Designing an antibody against ribosomal protein bL21

How can an antibody grip a surface where acidic, basic and nonpolar side chains lie side by side? That is the problem posed by the exposed strands of Thermotoga maritima large ribosomal subunit protein bL21, since covering a charge means stripping away some of its water. All structures and binding effects here are model predictions, so experiments might show something different.

Target sequence: MLYAIVETAGRQYRVEEGKILYTEKQKDYSPGDEIVFDRVVFVRKDGEVLVGKPYVEGAKVVGKVLEHAKARKVKTVKYRPRKNSKVEKGHRQWYTAIKIEKIEL

Starting antibody variable domains: VH: QVQLVQSGAEVKKPGASVKVSCKASGYTFTIYSMHWVRQAPGQGLEWMGRIIPDFGVTKYAPRLQDRVTMTRDTSTSTVYMELSSLRSEDTAVYYCARDGLKSLAYWGQGTTVTVSS VL: DVVMTQSPLSLPVTLGQPASISCKSSQSLLGRTGGNKLNWFQQRPGQSPRRLIYEASNRDSGVPDRFSGSGSGTDFTLKISRVEAEDVGVYYCMQELQTPFTFGQGTRLEIK

Folding the sequences together gives this model.
């Protein structure tokens, strides 16, 4: 069993080889690009655990960007200066789907 | 245990559309892409496209991109492939196949679509 | 598109003898991480395709060890060390380096 926890943009994600990771939009990447996460806070490999302080040295996670997409609407509370303050608006967040290709140690 | 169960065989006239379903079970539906591959009688395999289920984002083979639409229903863990403006050349067995840790490791049983006058 | 070319297209083999199928790609299938993005599939008569080999050389779970894959870059080989009656069918290579994913033409394995 092999998985890691990576940190990107202030968020932590569990990743496993072959699975799709959904992150906030990776603006500098296009579909087909490889992306590397080098802020790896935790790795489990079979019976062995590596804990980062704050990151596991030498560990990295390589993914392939599949697509950027808008997610389903997220309900938010928005201020409206000239009307009541509780008008809720839906908005969509951009996400990037990344196939995790390899967890390197 | 991963299973992909497809809808039954269909007979269509030229110019019609067909929509084939693929119900997934035994895994977390949203974390693997679903692909569609077809095979005309006596012919090889042709990749048609894939869908990323969580957002419904698709990539289609250029030959088919103006006629194929892939959708999903996450509440039923089901993927759909719709092919419009059918021609006799579209007569084939249509397969869904799951991507993942080991690409295209799991295949549905196939759905025969026959296009005839 | 990446073109996949298999040879031979027809492969009659005597039971118990080895078989070898070649697959060549029009460009390297070696990913940036060093993995070859090449898979092998078997399709028995009347059945769905079944993956045998992923990333050029790794056998899928439940695939007999008489099947082996080798090669890198543009040249790949599927070998069956001793052909059995159940091996009759069509074998396809497929690249997954880039979309559209593309298959070779298929190699029909038959018992002489």

Antibody residues are marked HC (heavy chain) or LC (light chain), and unmarked residues belong to the target. Numbering runs sequentially along each chain. Each round mutates the reference, meaning the best design so far.

1. What does LC p.Gly35Ile/p.Lys37Tyr do to binding? It greatly enhances predicted binding and becomes the reference. In CDR-L1, LC Gly35 has no stable contact, whereas isoleucine rests against Val62. LC Tyr37 trades lysine's salt bridge with Glu101 for a hydrogen bond to Glu34 and packing against Glu34, Lys64 and Glu101. Several heavy-chain contacts also shift. Broader packing plausibly helps, but this round cannot divide the credit between the mutations.

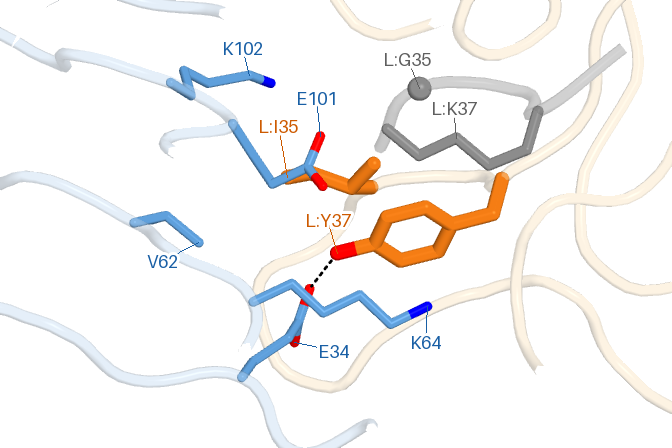
LC p.Gly35Ile/p.Lys37Tyr, with old side chains gray, new ones orange, and target Glu34, Val62, Lys64, Glu101 and Lys102 blue. These views use one predicted model apiece and draw its polar contacts as dashes; the discussion ignores those that don't recur across predictions.

2. How does HC p.Gly100Arg compare with the reference? Its predicted affinity falls short. Both residues only graze Gly18 from CDR-H3, but hydrogen bonds from the HC Lys102 backbone to Lys99 and from LC Arg32 to the Glu34 backbone disappear. The added bulk seems to disturb the interface without finding a partner.

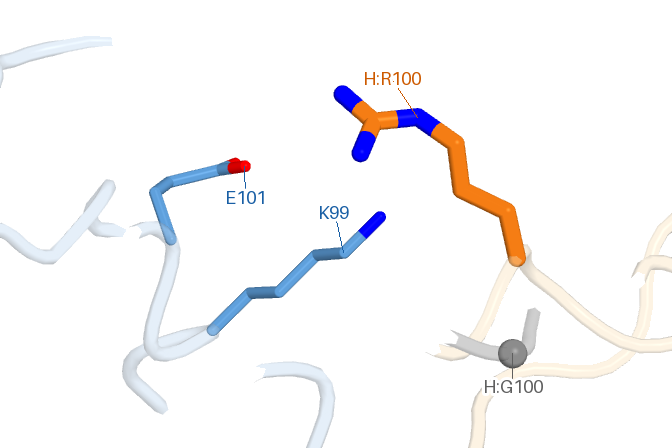
HC p.Gly100Arg with target Lys99 and Glu101.

3. Is binding lower or higher after HC p.Asp54Pro? Lower, the model predicts. Either residue lies against Tyr22, so the contacts do not explain the drop. Proline's rigid backbone may suit this part of CDR-H2 poorly.

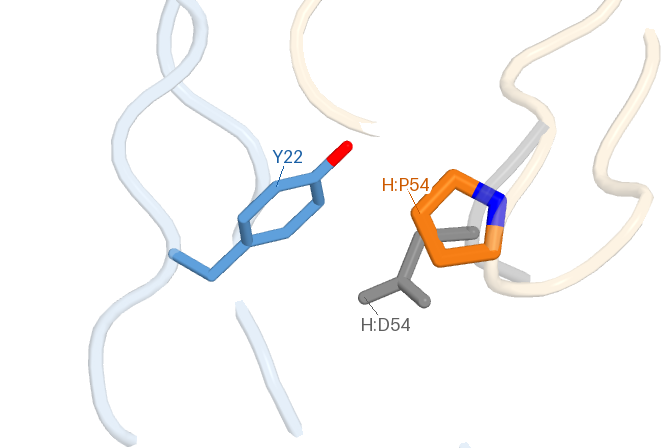
HC p.Asp54Pro beside target Tyr22.

4. Should HC p.Tyr32Gln be avoided? Yes, predicted binding drops sharply. In CDR-H1, HC Tyr32 covers Gly18 and Lys19, while the glutamine variant cannot be placed reliably. A flat ring probably offers a packing surface that a flexible amide cannot replace.

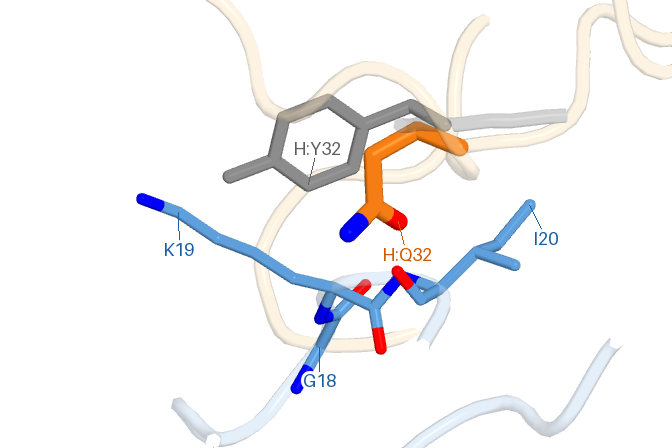
HC p.Tyr32Gln laid onto the reference pose, with target Gly18, Lys19 and Ile20.

5. How is binding affected by HC p.Phe55Trp? Very negatively, according to the model. HC Phe55 in CDR-H2 nestles against Tyr22, Ala71 and Tyr95, but tryptophan yields no dependable bound arrangement. Its larger ring system may not fit this patch.

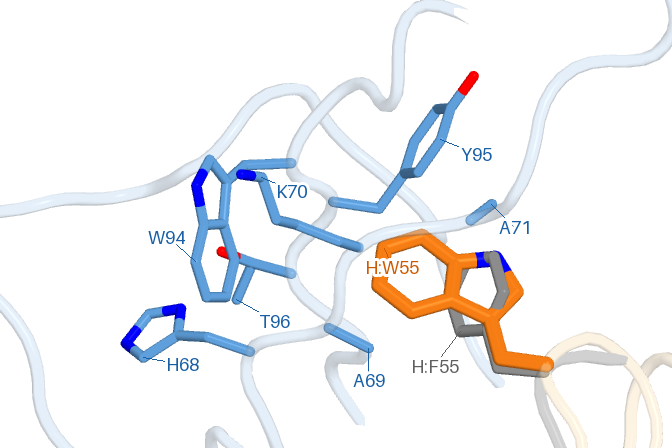
HC p.Phe55Trp laid onto the reference pose, near target Ala69, Ala71 and Tyr95.

6. What is the binding consequence of LC p.Ile35Asp? Greatly reduced binding is predicted. Aspartate replaces packing against Val62 with a salt bridge to target Lys102, while LC Thr33 loses its hydrogen bonds and packing with Glu34. The new charge pair apparently cannot repay the lost nonpolar contact and the disturbed loop.

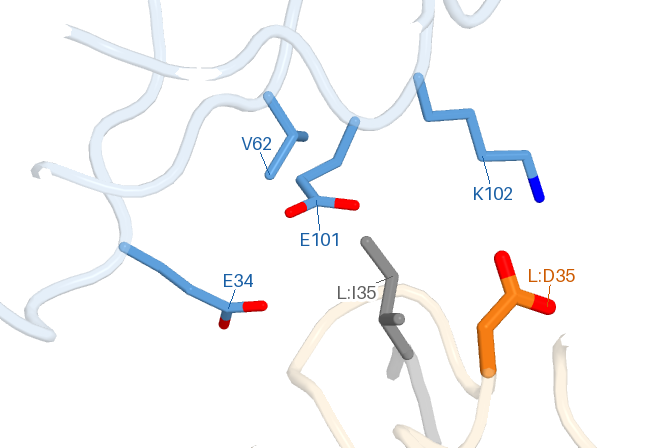
LC p.Ile35Asp with target Glu34, Val62, Glu101 and Lys102.

7. How does HC p.Lys102Ser measure up in affinity? It is predicted to outperform the reference, and replaces it. The CDR-H3 lysine forms a salt bridge with Glu17 and hydrogen-bonds to the Glu101 backbone. Serine keeps only this position's backbone hydrogen bond to Lys99. Elsewhere, HC Gly100 gains a backbone bond to Lys99 and HC Arg50 packs against Glu67, though some light-chain contacts go, including a salt bridge from LC Glu96 to Lys99. A smaller, uncharged residue may let the loop settle beside Lys99.

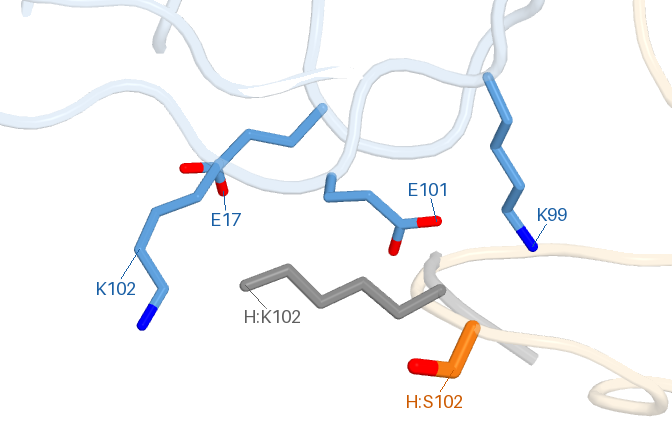
HC p.Lys102Ser with target Glu17, Lys99, Glu101 and Lys102.

8. Is LC p.Thr33Asp a mutation to avoid? Yes, computed binding falls steeply. In CDR-L1, LC Thr33 hydrogen-bonds to Glu34 through both backbone and side chain, and touches Val62. The variant's placement is uncertain, but repulsion between aspartate and Glu34 is a reasonable explanation.

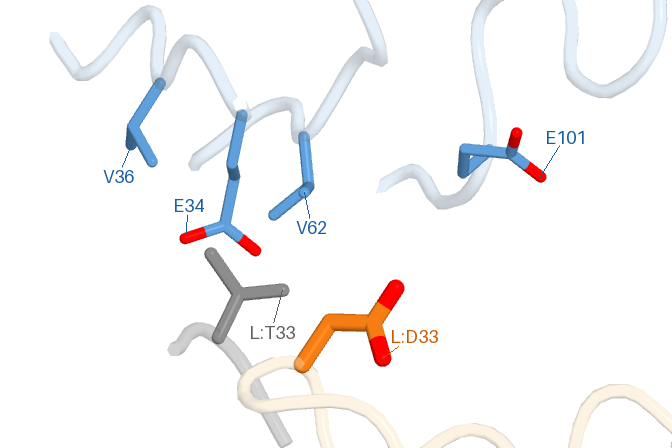
LC p.Thr33Asp with target Glu34, Val36, Val62 and Glu101.

9. Does LC p.Gly31Arg lower or raise binding? It lowers predicted binding. Glycine scarcely reaches Glu34, whereas arginine leans on it and hydrogen-bonds to the backbone of target Gly32. However, LC Arg32 and LC Thr33 lose their backbone bonds to Glu34, and LC Glu96 approaches the similarly charged Glu101. These costs appear to outweigh the new CDR-L1 contacts.

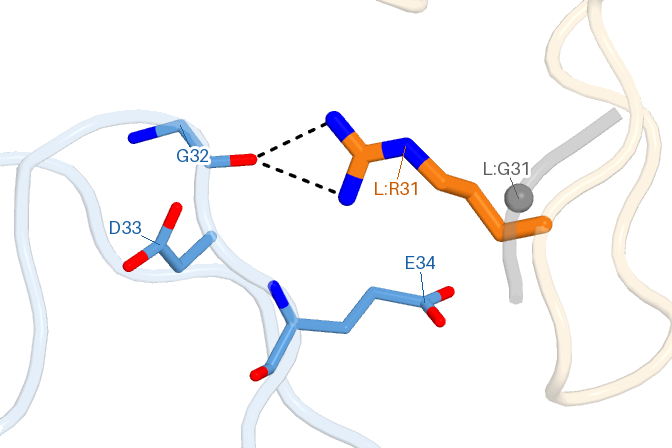
LC p.Gly31Arg with target Gly32, Asp33 and Glu34.

10. How does binding respond to HC p.Phe55Lys? Negatively, in the model. Phenylalanine contacts Ala71 and Tyr95 in the current reference, while lysine contacts Tyr22 and Tyr95. HC Thr30 and HC Ile52 lose their hold on Tyr22, and HC Arg50 stops packing against Glu67. A flexible, charged chain seems a poor substitute for the ring.

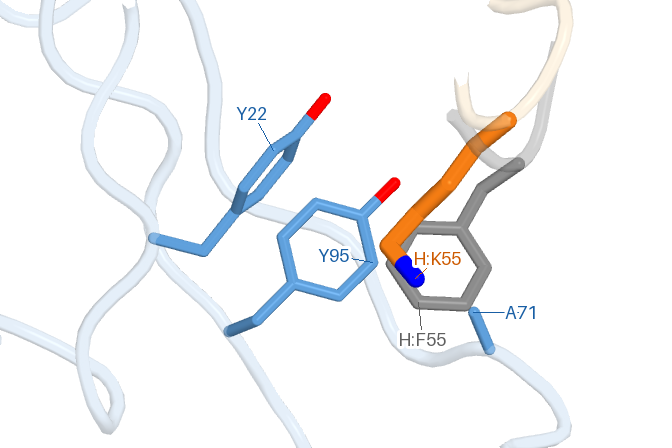
HC p.Phe55Lys with target Tyr22, Ala71 and Tyr95.

11. What effect does LC p.Gly31Lys have? Reduced binding is expected. Lysine presses against Glu34, which glycine only brushes, but LC Arg32 loses its backbone bond to that residue and LC Glu96 again nears Glu101. The resemblance to round 9 suggests that glycine preserves a useful loop shape.

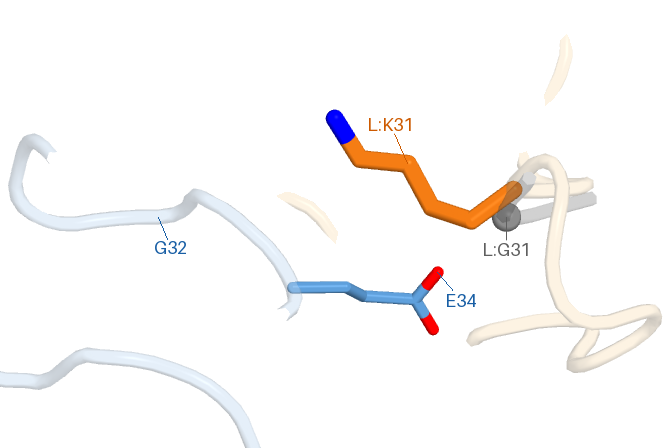
LC p.Gly31Lys with target Gly32 and Glu34.

12. Where does LC p.Gly31Arg/p.Leu97Gln stand against the reference? It falls short in modelled affinity. Arginine again engages Gly32 and Glu34 while its neighbours lose their backbone bonds to Glu34. In CDR-L3, leucine's backbone hydrogen bond to Lys64 gives way to a glancing contact from glutamine. Since the arginine mutation is unfavourable alone, glutamine's share is unclear.

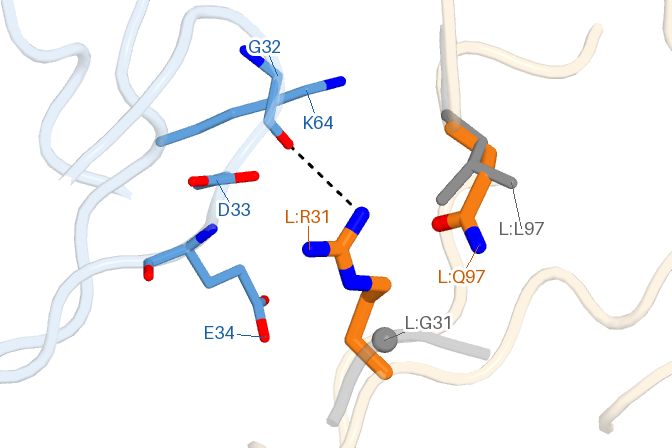
LC p.Gly31Arg/p.Leu97Gln with target Gly32, Asp33, Glu34 and Lys64.

13. Is binding lower or higher with HC p.Ile31Asp? Higher, by prediction, and this variant becomes the reference. Like isoleucine, the CDR-H1 aspartate lies against Lys19 and makes a backbone-to-backbone hydrogen bond with Ile20. It adds a salt bridge to Lys19, and LC Arg32 regains its bond to the Glu34 backbone. The likely benefit is a complementary charge that leaves existing contacts intact.

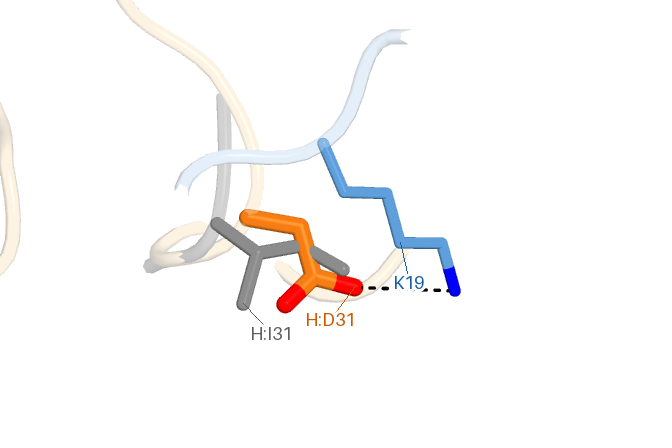
HC p.Ile31Asp beside target Lys19.

14. Should HC p.Tyr32Asp/LC p.Thr33Asp be avoided? Yes, predicted binding is far weaker. The mutations remove the ring covering Gly18 and Lys19 and the threonine holding Glu34 and Val62, and no trustworthy structure results. LC p.Thr33Asp alone is very damaging in round 8, so the heavy-chain mutation's effect cannot be separated.

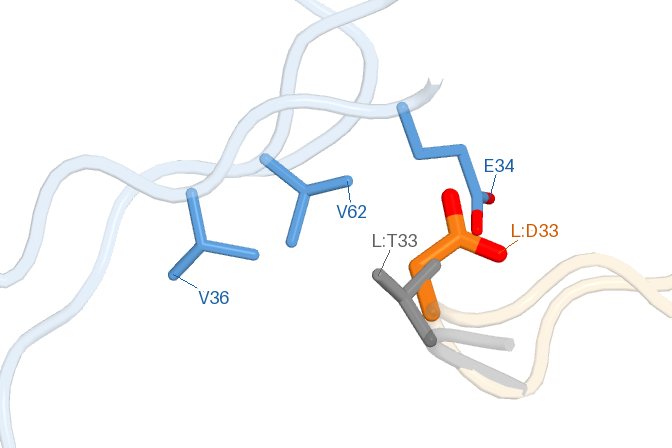
LC p.Thr33Asp in the variant laid onto the reference pose, with target Glu34, Val36 and Val62.

15. How is binding affected by HC p.Asp54Met? Positively, the model predicts, and the mutation is kept. Both residues pack against Tyr22, so the contacts alone do not explain the gain. Methionine may offer the ring a better nonpolar partner without proline's backbone constraint.

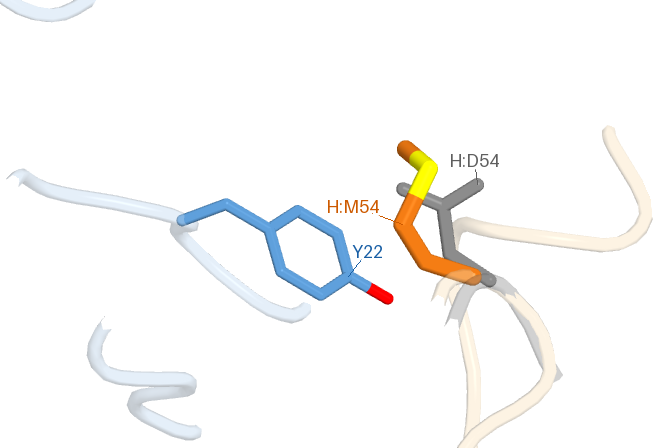
HC p.Asp54Met beside target Tyr22.

The best design combines HC p.Ile31Asp/p.Asp54Met/p.Lys102Ser with LC p.Gly35Ile/p.Lys37Tyr. It is predicted to bind far better than the start, with a confidently modelled interface.

Final sequence: VH: QVQLVQSGAEVKKPGASVKVSCKASGYTFTDYSMHWVRQAPGQGLEWMGRIIPMFGVTKYAPRLQDRVTMTRDTSTSTVYMELSSLRSEDTAVYYCARDGLSSLAYWGQGTTVTVSS VL: DVVMTQSPLSLPVTLGQPASISCKSSQSLLGRTGINYLNWFQQRPGQSPRRLIYEASNRDSGVPDRFSGSGSGTDFTLKISRVEAEDVGVYYCMQELQTPFTFGQGTRLEIK

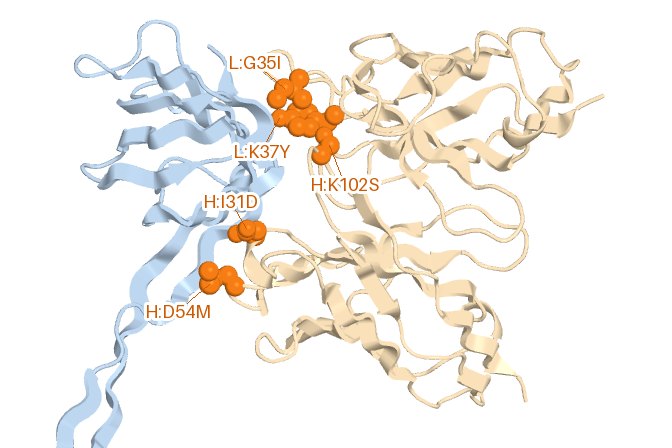
The whole final complex, with the target pale blue, the antibody pale orange and side chains that differ from the start as orange spheres.

What does this target want from a binder? On the heavy chain, the predictions favor an acid and an aromatic ring, HC Asp31 and HC Tyr32, beside Lys19. They favor nonpolar residues, HC Met54 and HC Phe55, alongside HC Ile52 over the patch around Tyr22 and Tyr95, and small residues, HC Gly100 and HC Ser102, whose backbones bond to Lys99. Salt bridges from HC Arg50 to Glu67 and HC Asp99 to Lys99 also span the interface, though no round tests them.

On the light chain, the predictions favor nonpolar LC Ile35 against Val62, with the hydroxyl-bearing LC Thr33 and LC Tyr37 holding Glu34, although the tyrosine is never tested alone. They disfavor aspartate at LC 33 or 35, long basic side chains replacing LC Gly31 or HC Gly100, proline at HC 54, glutamine at HC 32, and tryptophan or lysine at HC 55. An added charge looks useful here only when the surrounding packing and backbone hydrogen bonds survive it.